Scientist: The target is a barstar (barnase inhibitor) domain-containing protein from Eubacteriales: MKIGREELEDLKEGLEKLTHFIRVMEGVKLPDFYRYFDAMKNNINIFFYAGCEDIEDFFPILERDWKASHTMFIGVQNYDLRREHPDIDPTVCLYFARLLADVGKYFERGNVEFAKEY

The starting antibody Fv, numbered sequentially along each chain, is: VH: QVQLVQSGAEVKKPGASVKVSCKAFGYTFRVNNIHWVRQAPGQGLEWVGWINPKNGDTRYAQKFQGRVTMTRDTSISTAYMELSRLRSDDTAVYYCARGSDLPFITVLSYWGQGTMVTVSS VL: DIQMTQSPSSVSASVGDRVTIACQASQSIGSPLNWYQQRPGKAPQLLIMKASNLESGVPSRFSGSGSGTDFTLTINSLQPEDFATYYCQQSYGDPYTFGGGTKLEIK

Here is the predicted structure of the unmutated complex.
Amino acid sequence: MKIGREELEDLKEGLEKLTHFIRVMEGVKLPDFYRYFDAMKNNINIFFYAGCEDIEDFFPILERDWKASHTMFIGVQNYDLRREHPDIDPTVCLYFARLLADVGKYFERGNVEFAKEY
Amino acid sequence: QVQLVQSGAEVKKPGASVKVSCKAFGYTFRVNNIHWVRQAPGQGLEWVGWINPKNGDTRYAQKFQGRVTMTRDTSISTAYMELSRLRSDDTAVYYCARGSDLPFITVLSYWGQGTMVTVSS
Amino acid sequence: DIQMTQSPSSVSASVGDRVTIACQASQSIGSPLNWYQQRPGKAPQLLIMKASNLESGVPSRFSGSGSGTDFTLTINSLQPEDFATYYCQQSYGDPYTFGGGTKLEIK
């Protein structure tokens, strides 16, 4: 996967949907991993606002936060929507899994190259 | 910051059409549906429908089906609502609002300032 | 269509009062129920989503509760800026219908 400005915008959109989903489901009692998704989203906004062009130097900041959001025991993979919301429609769980996949695809090893900075 | 800016007030005669615009600022326009909600003077809020700016898909309340058309121009981040065959009971403030794209809940997070449409003979 | 019935249609209260507004759905909707505040001459503003979850920046004196068919909005220690009309909205299924509104007036 080649990461240019368009891909970074798509990643931001995925993070916006993902953070919005969690806020709607959990309200003010946000899970710990939420802060990493929110930080990723905000750092992409800062990157664009500041007029930065060097995606290759920037992207490791996002990778760090993505990895931190998957920390054992407290990471997003231990977030059980059915436990938190016993009456939840199963399609909501599938939707959440899709949101995670749409963001996570940018962090799969061997699939990423960046727009050239020179 | 997210902002929706609507076109100015309109005065129309019965049988005419009106087209209200809603320009979006401060977010990626294609990401969220734009909903339209109206409010007759002294009355409550009434949902009209939504448009998906990404693909142009629409959904209208049955009451407006056949009279309302929602469109968008992604190049200028603008949504439109056209209401035809106007009647005096269409007199209302028409709001656009940014909706969320969750399949199980819609939240109208940001609203335009409203556009007064007056239909008088 | 899912009909939303709000009560009361209006309430007169003083600064510092506790006010409770009810909203009832014509069928069970679970928790996709939102609350909006509309000040005179202004557009509505999102207040509460999914029955009980406050929107960012909304004061903690606002709270929502309920699921299924019966929902409430509570304002603790009413402030001058809270005199407005409040609307519930179901977003369980289109059309996303609103309640008739509750006008909160200063006594």

Colleague: The structures and binding effects, however plausible, are computed predictions rather than measurements.

Scientist: Is the heavy R30Y design predicted to bind more tightly than the start?

Colleague: No, predicted binding is weaker. Heavy R30, in CDR-H1, forms salt bridges with target D10 and E13. Tyrosine has no charge to offer that acidic pair, which may explain the loss, though the variant cannot be placed reliably.

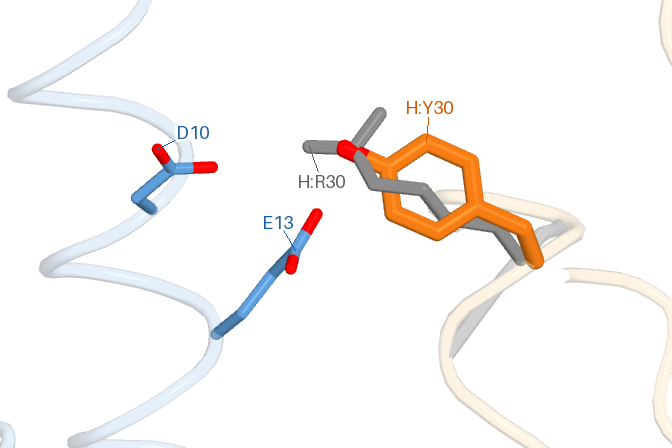
Heavy R30Y is overlaid on the earlier pose near target D10 and E13, with the old side chain gray, the new one orange and target residues blue. Only one of the repeated predictions is pictured each time, with dashes for its possible hydrogen bonds; only those that persist from model to model count as bonds in the text.

Scientist: Does heavy N32Y sacrifice predicted binding strength?

Colleague: No, modelled strength is about the same, so the start remains the working design. The asparagine, in CDR-H1, has no stable contact. Tyrosine reaches target H20, but without a clear benefit here.

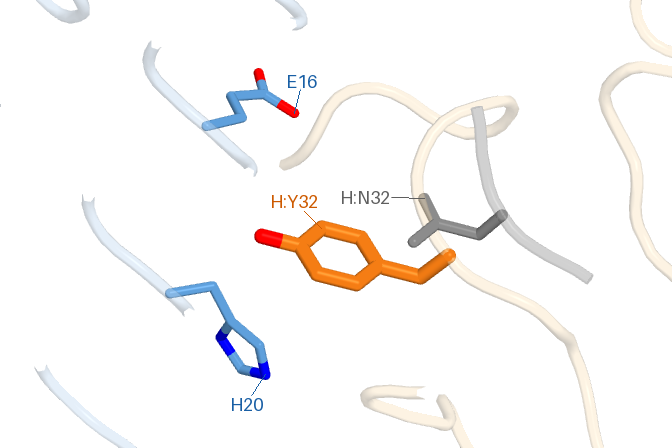
Heavy N32Y is shown with target E16 and H20.

Scientist: What happens if we go with heavy D101F?

Colleague: Predicted binding gets much weaker. Heavy D101, in CDR-H3, only grazes target K17 and Y95, and the variant has no dependable pose. Such faint contacts don't explain so large a loss.

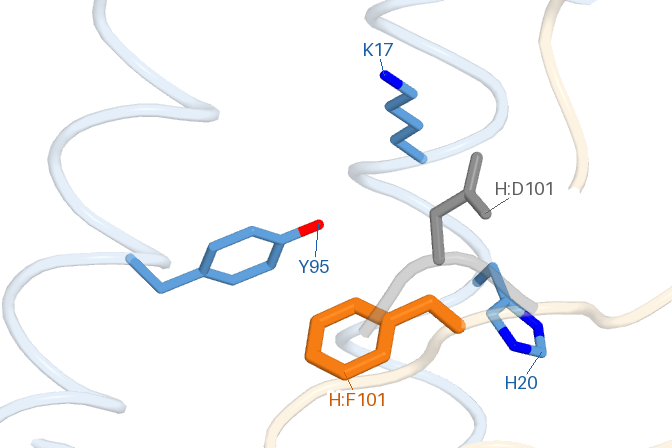
Heavy D101F is overlaid on the earlier pose near target K17, H20 and Y95.

Scientist: Would skipping heavy P103E + light K50E mean missing a better predicted binder?

Colleague: No, computed binding declines. Heavy P103 in CDR-H3 rests on target Y95, and light K50 in CDR-L2 on target M25. Glutamates may suit those largely nonpolar partners poorly, but the new pose is uncertain and neither replacement can be blamed alone.

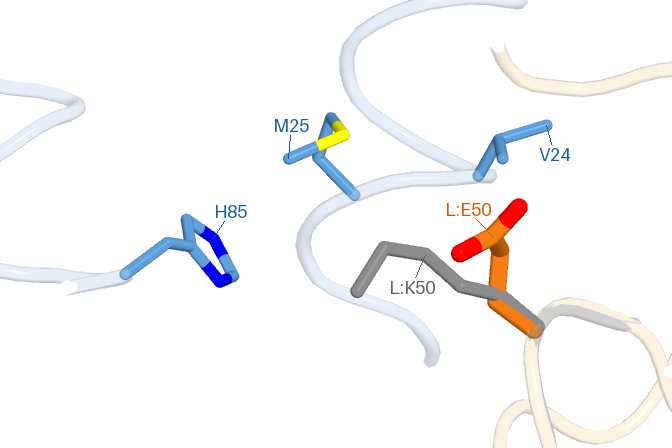
Light K50E is overlaid on the earlier pose near target V24, M25 and H85.

Scientist: Is heavy S100G expected to bind more tightly than the working design?

Colleague: No, it is expected to bind more weakly. The serine lies against target H20, while the glycine design finds no convincing placement. Removing the side chain may cost that contact and loosen CDR-H3.

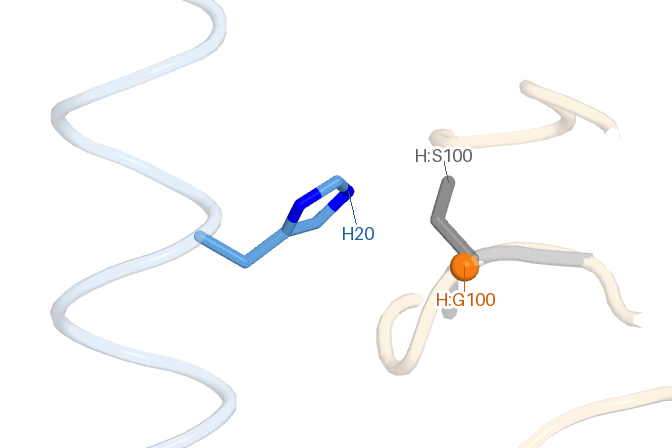
Heavy S100G is overlaid on the earlier pose near target H20.

Scientist: Does heavy D101L sacrifice modelled strength?

Colleague: Yes, the predicted loss is large. The aspartate's glancing contacts with target K17 and Y95 again give way to an uncertain pose. Since leucine and phenylalanine both fare badly, the loop may need a small polar or acidic residue here.

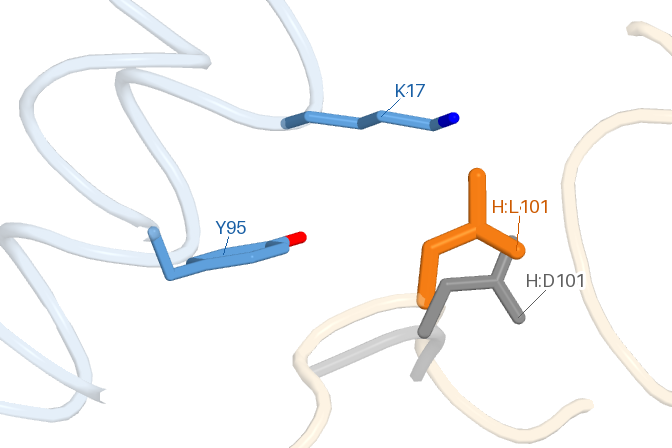
Heavy D101L is overlaid on the earlier pose near target K17 and Y95.

Scientist: What happens with heavy V31T + heavy F104G?

Colleague: Computed binding gets weaker. Heavy V31 in CDR-H1 touches target E13 and K17, while heavy F104 in CDR-H3 covers target F21, M25 and V92. Losing the ring could leave that hydrophobic patch bare, but the pose is unreliable and the two effects cannot be separated.

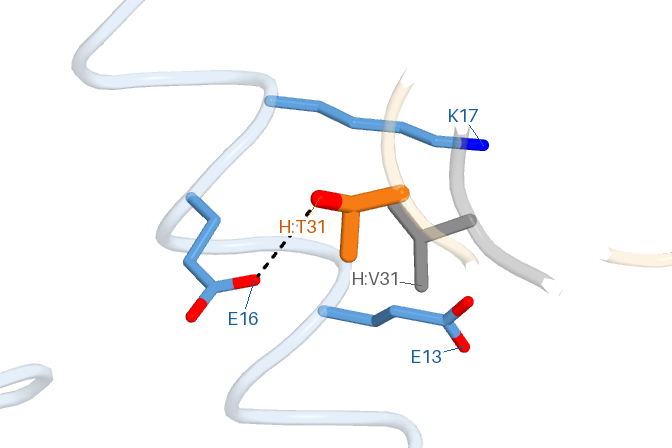
Heavy V31T is shown with target E13, E16 and K17.

Scientist: Would leaving out heavy I105P mean missing a better predicted binder?

Colleague: No, predicted binding declines sharply. The isoleucine only brushes target V24, and the proline design has no trustworthy pose. Proline restricts the backbone and removes its amide hydrogen, so it may distort CDR-H3.

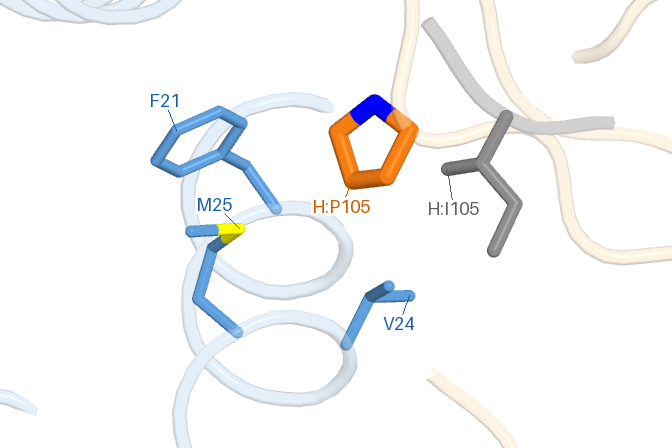
Heavy I105P is shown with target F21, V24 and M25.

Scientist: Is heavy V31I + light K50D predicted to bind more tightly?

Colleague: No, modelled binding is far weaker. The original valine meets target E13 and K17, and the lysine meets target M25, but the new contacts are unclear. Both designs with an acid at light 50 lose ground, suggesting a poor fit, although each carries a second replacement.

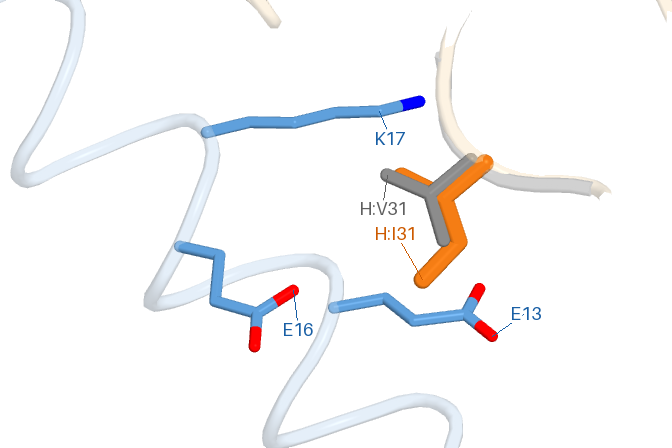
Heavy V31I is overlaid on the earlier pose near target E13, E16 and K17.

Scientist: Does heavy F104R + light K50W sacrifice predicted strength?

Colleague: No, predicted strength improves greatly, and this becomes the working design. Heavy R104 gives up target F21 and M25, keeps V92 and forms a salt bridge with D89. Light W50 spreads over target V24, M25, I88 and V92, where lysine reached only M25. The pair plausibly matches charge to charge and ring to hydrophobic patch, though neither earns the credit alone.

Nearby, heavy D101 gains a salt bridge to target K17, and heavy I105 gains contact with target F21 and a backbone hydrogen bond to H20. Heavy S100 and L102 both leave target H20, and heavy L102 also leaves target F21.

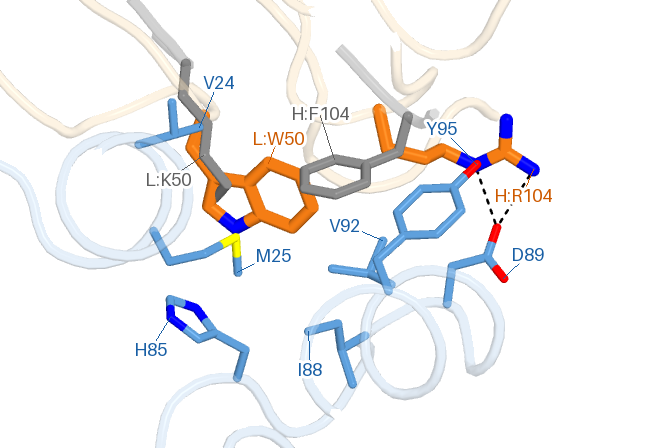
Heavy F104R + light K50W is shown with target V24, M25, H85, I88, D89, V92 and Y95.

Scientist: What happens if we put heavy N32Y into this working design?

Colleague: Predicted binding improves, and the replacement is carried forward. Tyrosine again lies against target H20, where asparagine had no lasting contact. The salt bridge from heavy K54 to target E13 disappears, as does the hydrogen bond from heavy I105 to target H20. The same replacement was neutral earlier, so perhaps the ring matters more once heavy S100 and L102 no longer cover that histidine.

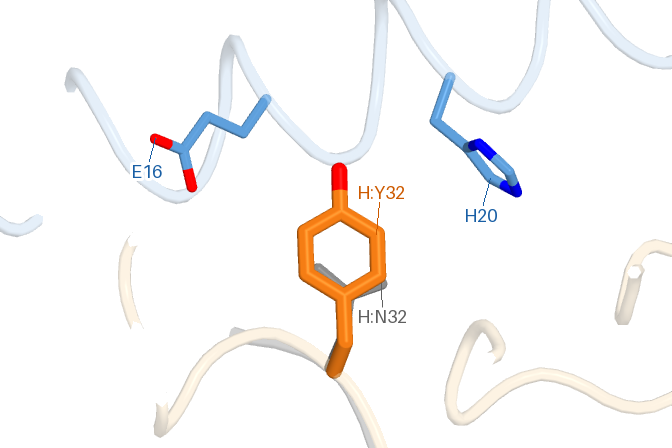
Heavy N32Y is shown with target E16 and H20.

Scientist: Would skipping heavy V31F mean missing a better predicted binder?

Colleague: No, it is expected to bind about the same, so valine stays. The ring keeps target E13 and E16 and trades K17 for K12. Heavy Y32 takes over from heavy T28 in hydrogen bonding to target E16, and heavy R30 loses its packing against target E13. Heavy K54 regains its bridge to target E13 but approaches the like charge of target K17. These changes may cancel out.

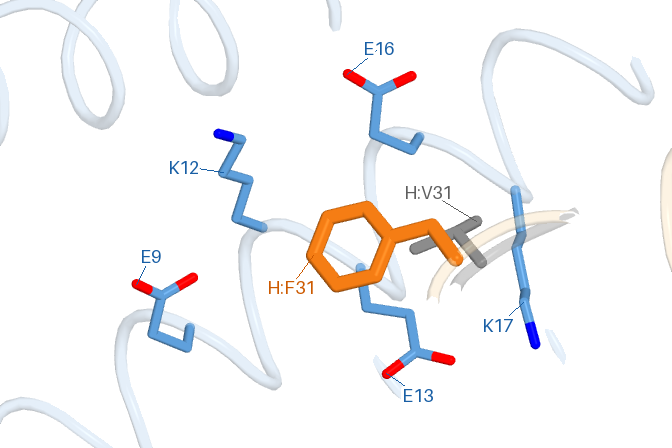
Heavy V31F is shown with target E9, K12, E13, E16 and K17.

Scientist: Is heavy R30H + light S56T expected to bind more tightly?

Colleague: No, computed binding is essentially unchanged, and neither is kept. Histidine exchanges the salt bridges to target D10 and E13 for a hydrogen bond to E13, still resting against it. In CDR-L2, light T56 loses the serine's faint touch on target R23. Heavy Y32 now leans on target E16 and hydrogen bonds to it in place of heavy T28. Those new contacts may offset the lost charge.

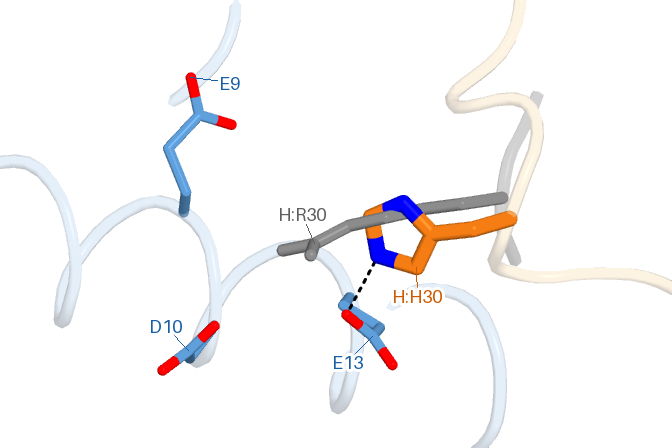
Heavy R30H is shown with target E9, D10 and E13.

Scientist: Does heavy S109D sacrifice modelled strength?

Colleague: No, modelled strength improves, and it joins the working design. The serine, in CDR-H3, has no consistent contact, and aspartate only skims target H20. Heavy P103 gains a backbone hydrogen bond to target Y95, while heavy D101 loses its bridge to target K17 and light W50 leaves target V24. The contacts don't readily explain the gain, which may come from a shift in the loop.

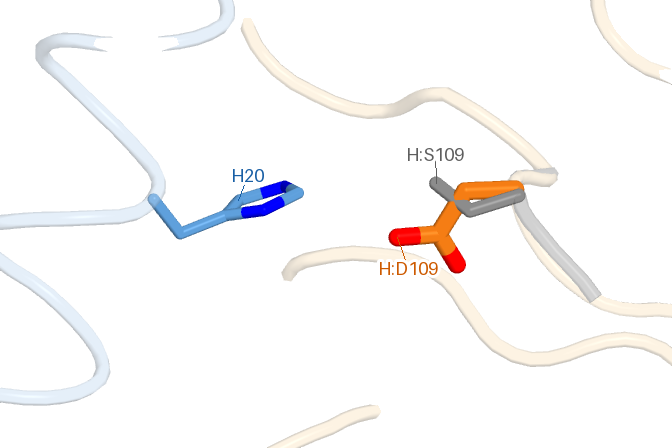
Heavy S109D is shown with target H20.

Scientist: What happens if we go with heavy I105F?

Colleague: Predicted binding gets weaker, so isoleucine stays. Phenylalanine keeps target F21 and V24 and adds H20 and M25, while light S31 gains a hydrogen bond to target D87. However, heavy P103 loses its hydrogen bond to target Y95, and heavy R104 shifts its packing from target V92 to D89. The larger side chain may push its neighbors out of place.

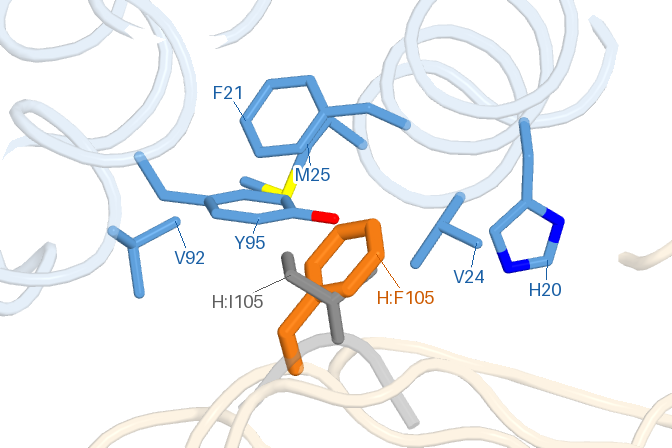
Heavy I105F is shown with target H20, F21, V24, M25, V92 and Y95.

Scientist: Which design ranks best overall?

Colleague: It is heavy N32Y + heavy F104R + heavy S109D + light K50W, with a confidently modelled interface and far better predicted binding than the start: VH: QVQLVQSGAEVKKPGASVKVSCKAFGYTFRVYNIHWVRQAPGQGLEWVGWINPKNGDTRYAQKFQGRVTMTRDTSISTAYMELSRLRSDDTAVYYCARGSDLPRITVLDYWGQGTMVTVSS VL: DIQMTQSPSSVSASVGDRVTIACQASQSIGSPLNWYQQRPGKAPQLLIMWASNLESGVPSRFSGSGSGTDFTLTINSLQPEDFATYYCQQSYGDPYTFGGGTKLEIK

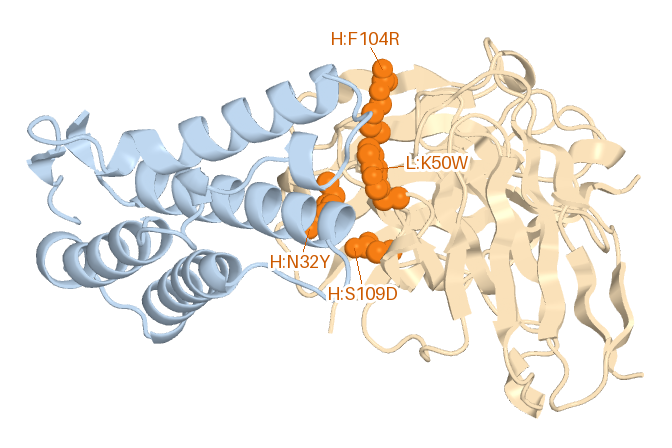
The whole final complex shows the target in pale blue, the binder in pale orange and side chains that differ from the start as orange spheres.

Scientist: What does this target want from a binder?

Colleague: The predictions favor arginine at heavy 104, facing target D89, together with tryptophan at light 50 over target M25, I88 and V92. With that pair present, they favor tyrosine at heavy 32 against target H20 and aspartate at heavy 109.

Around these, heavy L102 and P103 meet target Y95, and moderately sized hydrophobic residues, heavy I105, heavy V107 and light M49, surround target V24. Light N53 hydrogen bonds to the backbone of target V24 and M25, and heavy T28 bonds to target K12 and E16. Arginine or histidine at heavy 30 appears to suit target E13, and heavy 31 accepts valine or phenylalanine.

The predictions disfavor large hydrophobic residues at heavy 101, glycine at heavy 100, proline or phenylalanine at heavy 105, tyrosine at heavy 30 and, less certainly, acids at light 50.